Designing a nanobody against a Uma2 family endonuclease

The target is a Uma2 family endonuclease from an unclassified Microcoleus.

Target sequence: MPYSANLKFRCVRPDSTVDFDRDVKVPNYARSGIQEVWLWDLEENCLEVYRQPTINGYTSIQKFERGQQISPLAFPDFVVSIDLILG

Starting nanobody, numbered sequentially: QVQLQESGGGLVQPGGSLRLSCSASGSDFRLPIMGWYRQALGKQRELVANIGINGRTEYIDSVKGRFTISRDNAKNMVYLQMNSLKPEDTAVYFCNALALSRDPSDLGGPYWGQGTQVTVSS

Predicted complex (target, then binder):
């Protein structure tokens, strides 16, 4: 799993205080070379997908919404609809 | 880590039925998505059906109306009821799950079972 263990999938429910995942964890994943991060944002009802890690963060950030599908870069045969994630 | 174990495969005649089961084990995990994929000899592995934690389901067109995916969240089980089986359904069926990552050191990505053979022969 060493090279293919490059997908982090997190569920975020931002409250009024701190967005720890976006401000701390995601930048740390990028510095660690994690190739892809999925953040399921319960408040915005979307999936944020981070790719292309650098020491300064991810350079590709895309939002996915209902009606779309996605596969992780390292697992192209694993296909999931955004509707299924968001429920 | 999550471990997936399939059961219920076998040999069946066209038009027959089988029920696949998959148990998820491991400590302290949540599985927003569980599903079934299949791989026929010489082919790429393909999605069959997915199910979300709240019971929402999706199927590929070739199995709609014949296959039913369901899950038991209390037991961490996912099932695939396969009716009206056809020879083209012959494949190794893999249980699959996507888990939320607990901390920065967790290896991410989808988890796969070892597979169970389904053979539909006339």
């Amino acid at each position: 799993m060493p090279y293919s263990a490059n997908l982090k999938f997190r569920c975020v429910r931002p409250d009024s205080t701190v967005d720890f995942d976006r401000d701390v964890k995601v930048p740390n994943y990028a510095r660690s070379g994690i190739q892809e991060v999925w953040l399921w944002d319960l408040e915005e009802n979307c999936l944020e997908v981070y790719r292309q890690p650098t020491i300064n963060g991810y350079t590709s950030i895309q939002k996915f919404e209902r009606g779309q599908q996605i596969s992780p870069l390292a697992f192209p045969d694993f296909v999931v609809s955004i509707d299924l994630i968001l429920g | 880590q999550v471990q997936l174990q399939e059961s219920g495969g076998g040999l069946v005649q066209p038009g027959g039925s089988l029920r696949l089961s998959c148990s998820a084990s491991g400590s302290d995990f949540r599985l927003p998505i569980m599903g079934w994929y299949r791989q026929a000899l010489g082919k790429q592995r393909e999605l069959v059906a997915n199910i979300g934690i709240n019971g929402r389901t999706e199927y590929i067109d070739s199995v709609k109306g014949r296959f039913t995916i369901s899950r038991d969240n209390a037991k961490n089980m996912v099932y695939l009821q396969m009716n009206s089986l056809k020879p083209e359904d012959t494949a190794v069926y893999f249980c699959n799950a996507l888990a939320l990552s607990r901390d920065p050191s967790d290896l991410g990505g989808p988890y796969w079972g070892q597979g169970t053979q389904v053979t539909v022969s006339s």

All structures and binding effects described here are predicted by computation, not measured.

Q: Binder Ile33 rests against target Val80, Leu84 and Ile85, Leu100 against target Phe9, Arg10 and Cys11, and Ser105 grazes target Lys8. What do I33V, L100Y and S105G do?

A: The mutant ranks higher than the start and becomes the best design so far. Val33 keeps the same partners, Tyr100 trades target Arg10 for Trp40, and the Gly105 backbone hydrogen-bonds to target Arg10. Aromatic packing and a more flexible CDR3 loop may both help.

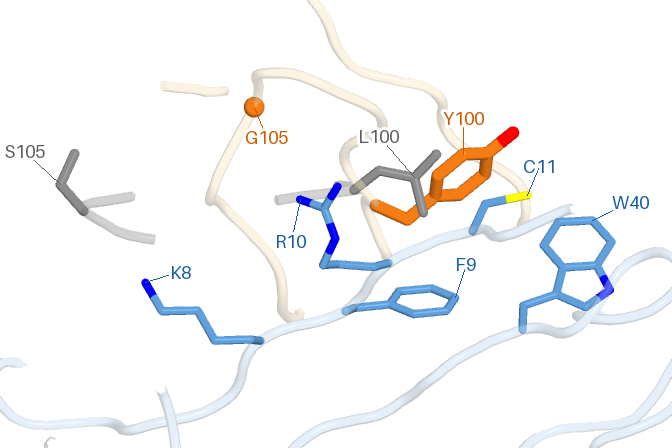
L100Y and S105G (old side chains gray, new orange), with target Lys8, Phe9, Arg10, Cys11 and Trp40 in blue. Here and below, any dashes link polar atoms that lie close in one sampled model; a bond that most other predictions lack is treated as absent in the text.

Q: Binder Val33, Leu98 and Tyr100 together cover a hydrophobic target surface including Phe9, Trp38, Trp40 and Ile85. How do V33L, L98F and Y100G fare?

A: They rank far lower, with no reliable placement of the binder. Crowding at 33 and 98, or losing the tyrosine ring, could be responsible.

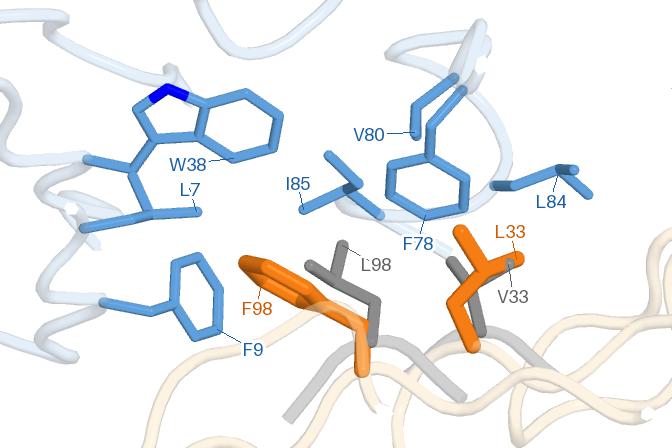
L98F and V33L, with target Phe9, Trp38, Phe78 and Val80.

Q: Binder Glu58 hydrogen-bonds to target Ser81, Arg102 lies near target Arg13, and Asp103 forms a salt bridge with target Arg10. What follows from E58Q, R102Y and D103T?

A: The result ranks far lower. Gln58 still makes hydrogen bonds and Tyr102 meets target Cys11 and Arg13, but salt bridges to target Arg10 and Asp83 disappear, perhaps outweighing the added packing.

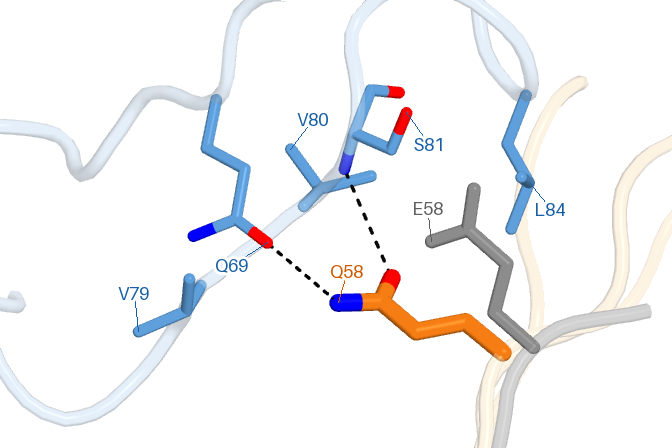
E58Q, with target Gln69, Ser81 and Leu84.

Q: Binder Asn96 contacts target Phe78, Ser101 pairs backbones with target Phe9 and Cys11, and Leu107 brushes target Phe9. What about N96D, S101K and L107I?

A: This mutant ranks lower. Lys101 loses the backbone pairing, and Asp96 puts a charge against target Phe78, where it may be poorly solvated.

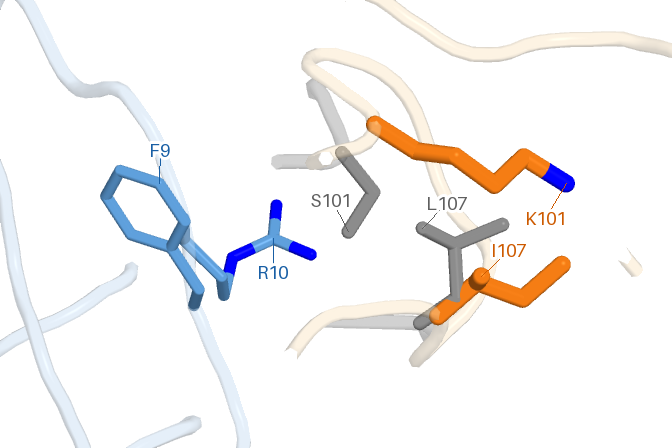
S101K and L107I, with target Phe9 and Arg10.

Q: Binder Val33 sits against target Val80, Leu84 and Ile85, while Ile51 skims target Leu84 and Gly108 the target strand around Lys8. How do V33W, I51V and G108W compare?

A: They rank far lower, and no dependable bound structure emerges. The tryptophans may be too bulky to fit.

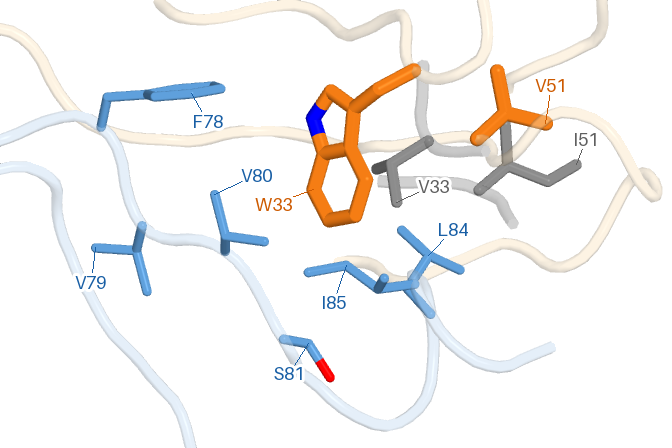
V33W and I51V, with target Val80, Leu84 and Ile85.

Q: Binder Gly52 just reaches target Leu84, and Leu98 nestles among target Phe9, Trp38, Phe78 and Ile85. What happens with G52A and L98V?

A: The pair ranks far lower, leaving the binding arrangement uncertain. Valine may underfill the hydrophobic site, or position 52 may need glycine's small size.

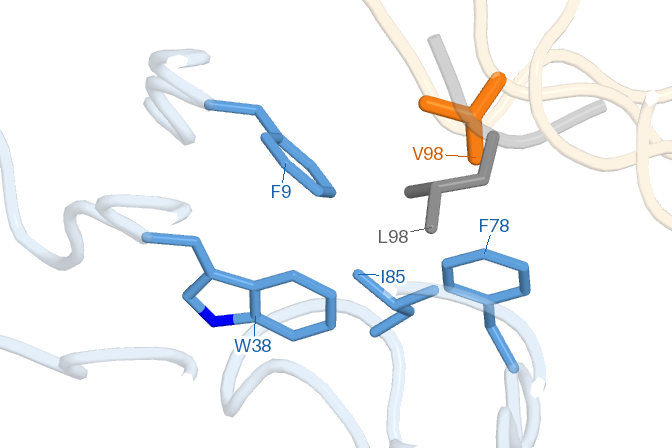
L98V, with target Phe9, Trp38, Phe78 and Ile85.

Q: Binder Ala99 grazes target Phe9, Ser101 pairs with that strand, and Asp103 bridges to target Arg10. Where do A99N, S101A and D103N land?

A: They rank lower. The Ala101 backbone bonds to target Arg10 instead, and Asn103 has no lasting partner. Lost salt bridges to target Lys8, Arg10 and Asp83 may contribute.

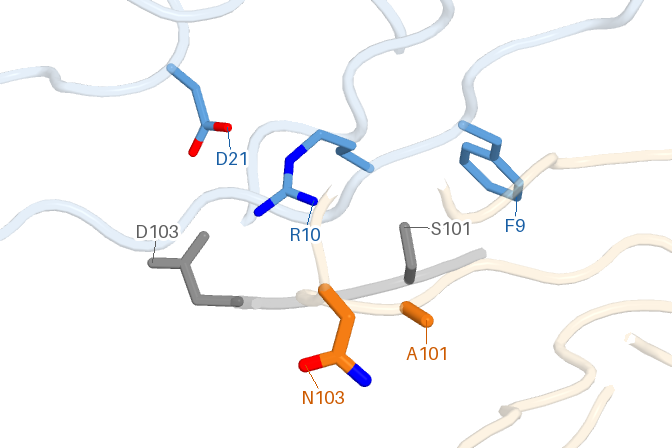
S101A and D103N, with target Phe9, Arg10 and Asp21.

Q: Binder Asn50 bonds to the target's Val79 backbone, while Arg56 and Asp106 form salt bridges with target Asp83 and Lys8, respectively. What do N50Q, R56Y and D106F do?

A: The mutant ranks lower, and the binder shifts. Gln50 keeps the backbone bond, but both salt bridges go, as does a hydrogen bond to target Tyr29. Aromatic rings seem poor substitutes for these charges.

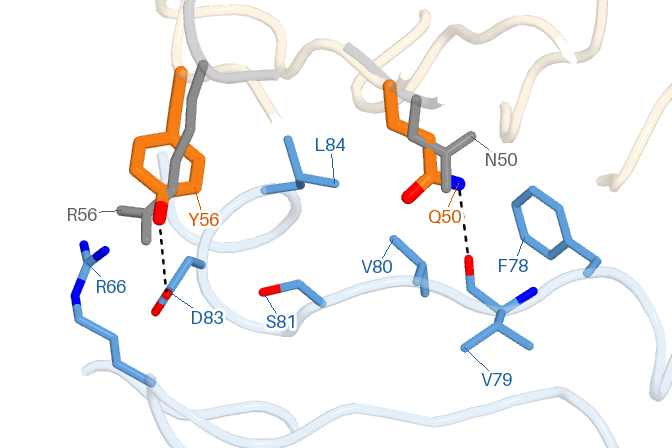
N50Q and R56Y, with target Val79, Asp83 and Leu84.

Q: Binder Tyr100 covers target Phe9, Cys11 and Trp40, while Ala99 and Gly109 lightly touch target Phe9. How do A99K, Y100L and G109S fare?

A: Together they rank far lower. Ser109 reaches target Phe75, but Leu100 retains only target Phe9, and Lys99 finds no stable partner. Reduced packing and the loss of binder Asp103's salt bridge are plausible causes.

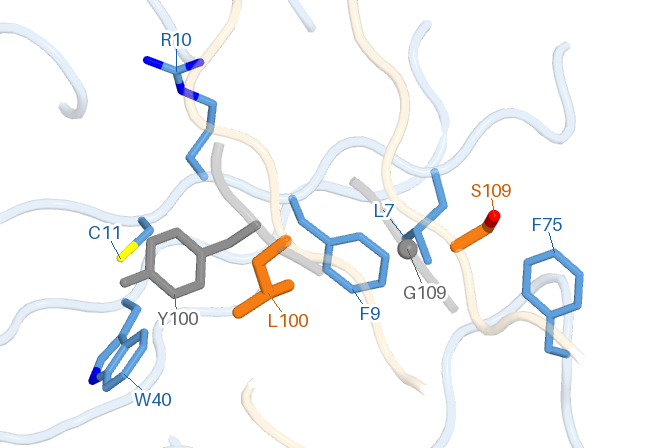
Y100L and G109S, with target Phe9, Trp40 and Phe75.

Q: Binder Ile53 has no consistent target contact, and Leu107 brushes target Phe9. What comes of I53R and L107F?

A: This mutant ranks higher and is now the best design so far. Arg53 stays unengaged, while Phe107 pairs its backbone with target Phe9. That bond may help, but two salt bridges vanish, so the contacts explain the gain only partly.

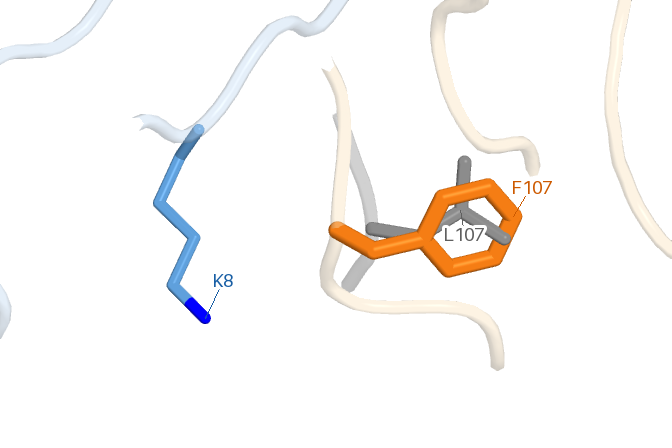
L107F, with target Lys8.

Q: Binder Arg56 leans on target Leu84, Tyr100 reaches target Trp40, and Phe107 bonds to target Phe9. What about R56V, Y100L and F107L?

A: The combination ranks lower. Val56 scarcely meets target Leu84, Leu100 exchanges target Trp40 for Arg10, and Leu107 loses the backbone bond. Thinner packing may be the cost.

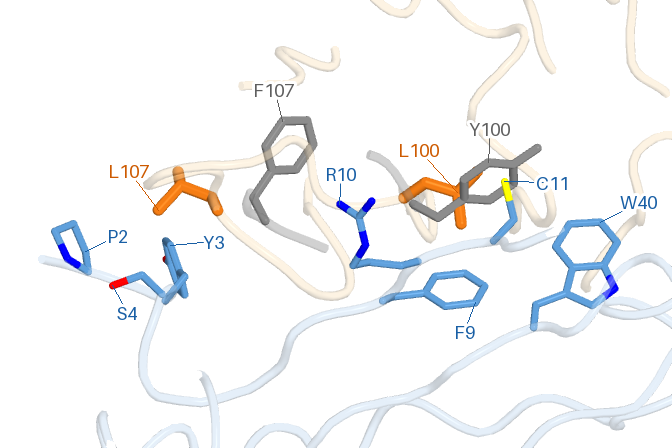
Y100L and F107L, with target Phe9, Arg10 and Trp40.

Q: Binder Pro32 rests on target Phe9, and Gly108 skims target Leu7 and Phe9. How do P32L and G108I compare?

A: They rank far lower. Ile108 finds target Tyr3, but Leu32 leaves target Phe9, and binder Leu98 loses target Trp38 and Ile85. Replacing proline and glycine may distort the loops.

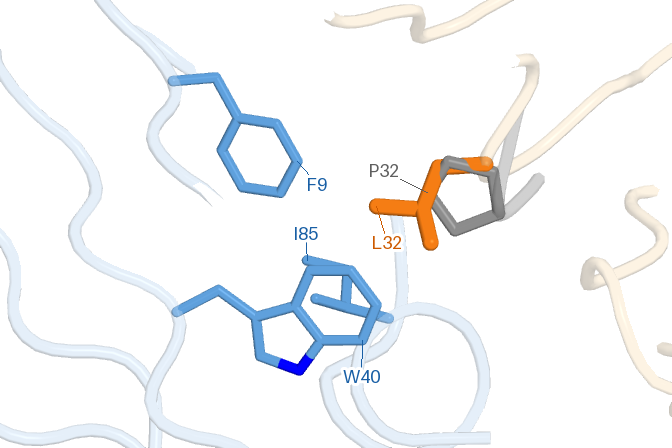
P32L, with target Phe9, Trp40 and Ile85.

Q: Binder Asn50 bonds to target Val79, Tyr100 meets target Trp40, and Pro110 lies against target Phe75 and Phe78. What follows from N50T, Y100S and P110N?

A: The mutant ranks far lower. Thr50 loses the hydrogen bond, Ser100 misses target Trp40, and Asn110 sets a polar amide against the same two rings. Each could be unfavorable.

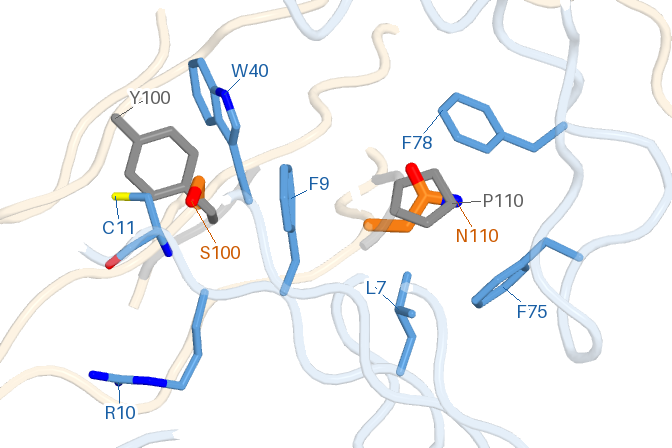
Y100S and P110N, with target Trp40, Phe75 and Phe78.

Q: Binder Pro104 lacks a regular partner, Phe107 bonds to target Phe9, and Pro110 contacts target Phe75 and Phe78. Where do P104G, F107L and P110V land?

A: They rank higher, giving a new best design so far. Val110 adds target Leu7, and the Gly104 backbone bonds to target Arg10. Binder Gly108 takes over the bond to target Phe9, while binder Asp106 gains salt bridges to target Arg10 and Lys25. Removing the prolines may let the loop settle more closely.

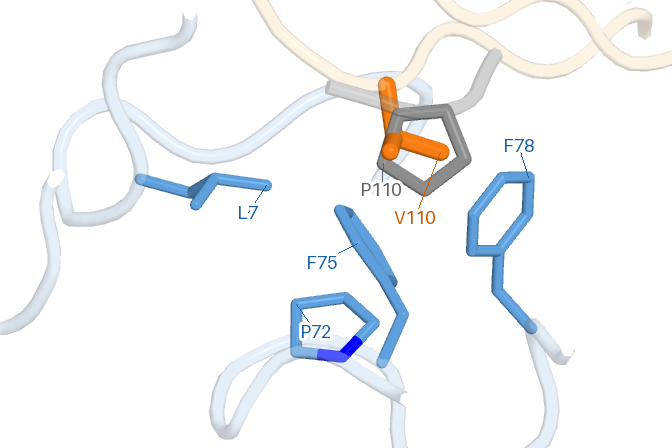
P110V, with target Leu7, Pro72, Phe75 and Phe78.

Q: Binder Glu58 hydrogen-bonds to target Ser81, and Gly104 to target Arg10. What happens with E58R and G104V?

A: This pair ranks far lower. Neither new residue holds a contact, and binder Asn50 loses its bond to target Val79. The missing hydrogen bonds probably matter.

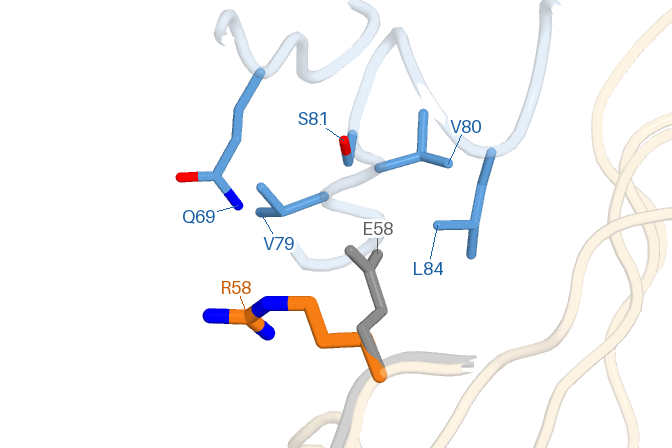
E58R, with target Val79, Ser81 and Leu84.

Q: Binder Val33 touches target Val80, Tyr100 target Trp40, and Val110 target Leu7. How do V33I, Y100L and V110P fare?

A: Restoring these starting residues ranks far lower. Ile33 and Leu100 keep their predecessors' partners, but Pro110 misses target Leu7, and binder Asp106 loses its backbone bond to target Lys8. The loop may fit less well, though these modest changes hardly explain so large a drop.

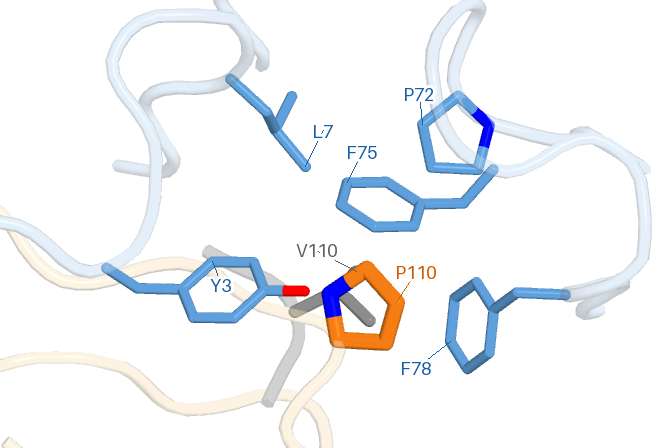
V110P, with target Leu7, Phe75 and Phe78.

Q: Binder Gly52 grazes target Leu84, Asn96 contacts target Phe78, and Tyr100 covers target Phe9, Cys11 and Trp40. What do G52W, N96W and Y100I do?

A: The mutant ranks far lower and cannot be placed on the target with confidence. Crowding by the tryptophans is plausible, as is a cost from losing tyrosine.

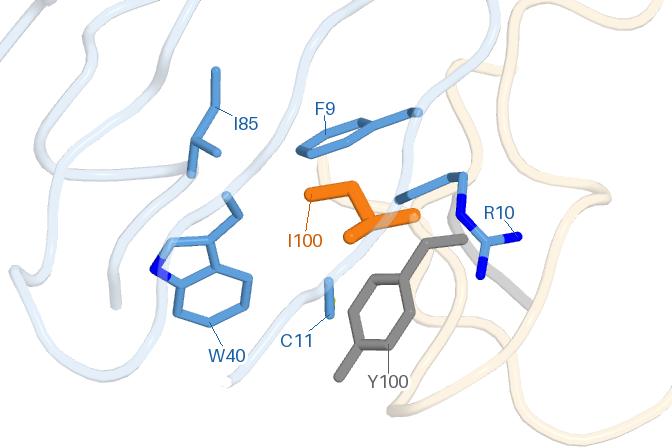
Y100I, with target Phe9, Cys11 and Trp40.

The best design overall carries I33V, I53R, L100Y, P104G, S105G and P110V. It ranks far higher than the start, with a confidently predicted interface.

Final sequence: QVQLQESGGGLVQPGGSLRLSCSASGSDFRLPVMGWYRQALGKQRELVANIGRNGRTEYIDSVKGRFTISRDNAKNMVYLQMNSLKPEDTAVYFCNALAYSRDGGDLGGVYWGQGTQVTVSS

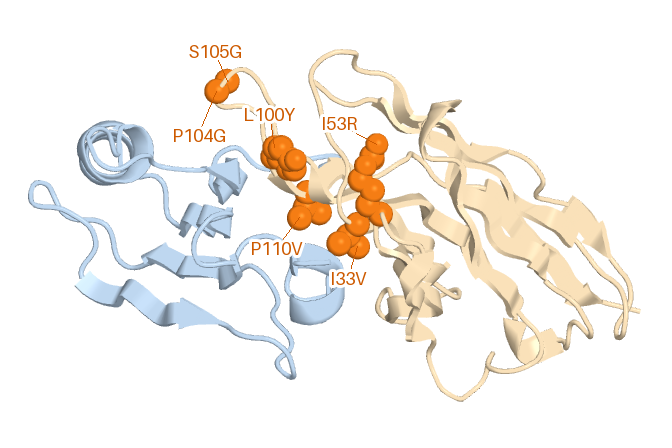
The final complex, target pale blue and binder pale orange, with side chains that differ from the start as orange spheres.

The predictions favor a closely fitted hydrophobic center, although edits always come in groups, so individual preferences remain inferences. Binder Pro32 and Tyr100 cover target Phe9 and Trp40, and Leu98 fits among target Phe9, Trp38 and Ile85. Compact valines suit binder position 33, against target Val80, Leu84 and Ile85, and position 110, against target Leu7, Phe75 and Phe78.

Around that center, they favor polar partners: binder Tyr37 and Asn50 for the target's Val79 backbone, Glu58 for target Ser81, Arg45 for target Asp77, and Asp106 for target Arg10 and Lys25. Binder glycines at 104, 105 and 108 appear to help CDR3 hydrogen-bond to the target strand carrying Phe9 and Arg10. In the binder, the predictions argue against bulky residues at 33, 52, 96 and 108, resizing Leu98, removing the ring at 100, and neutralizing or reversing the acidic side chains that engage the target.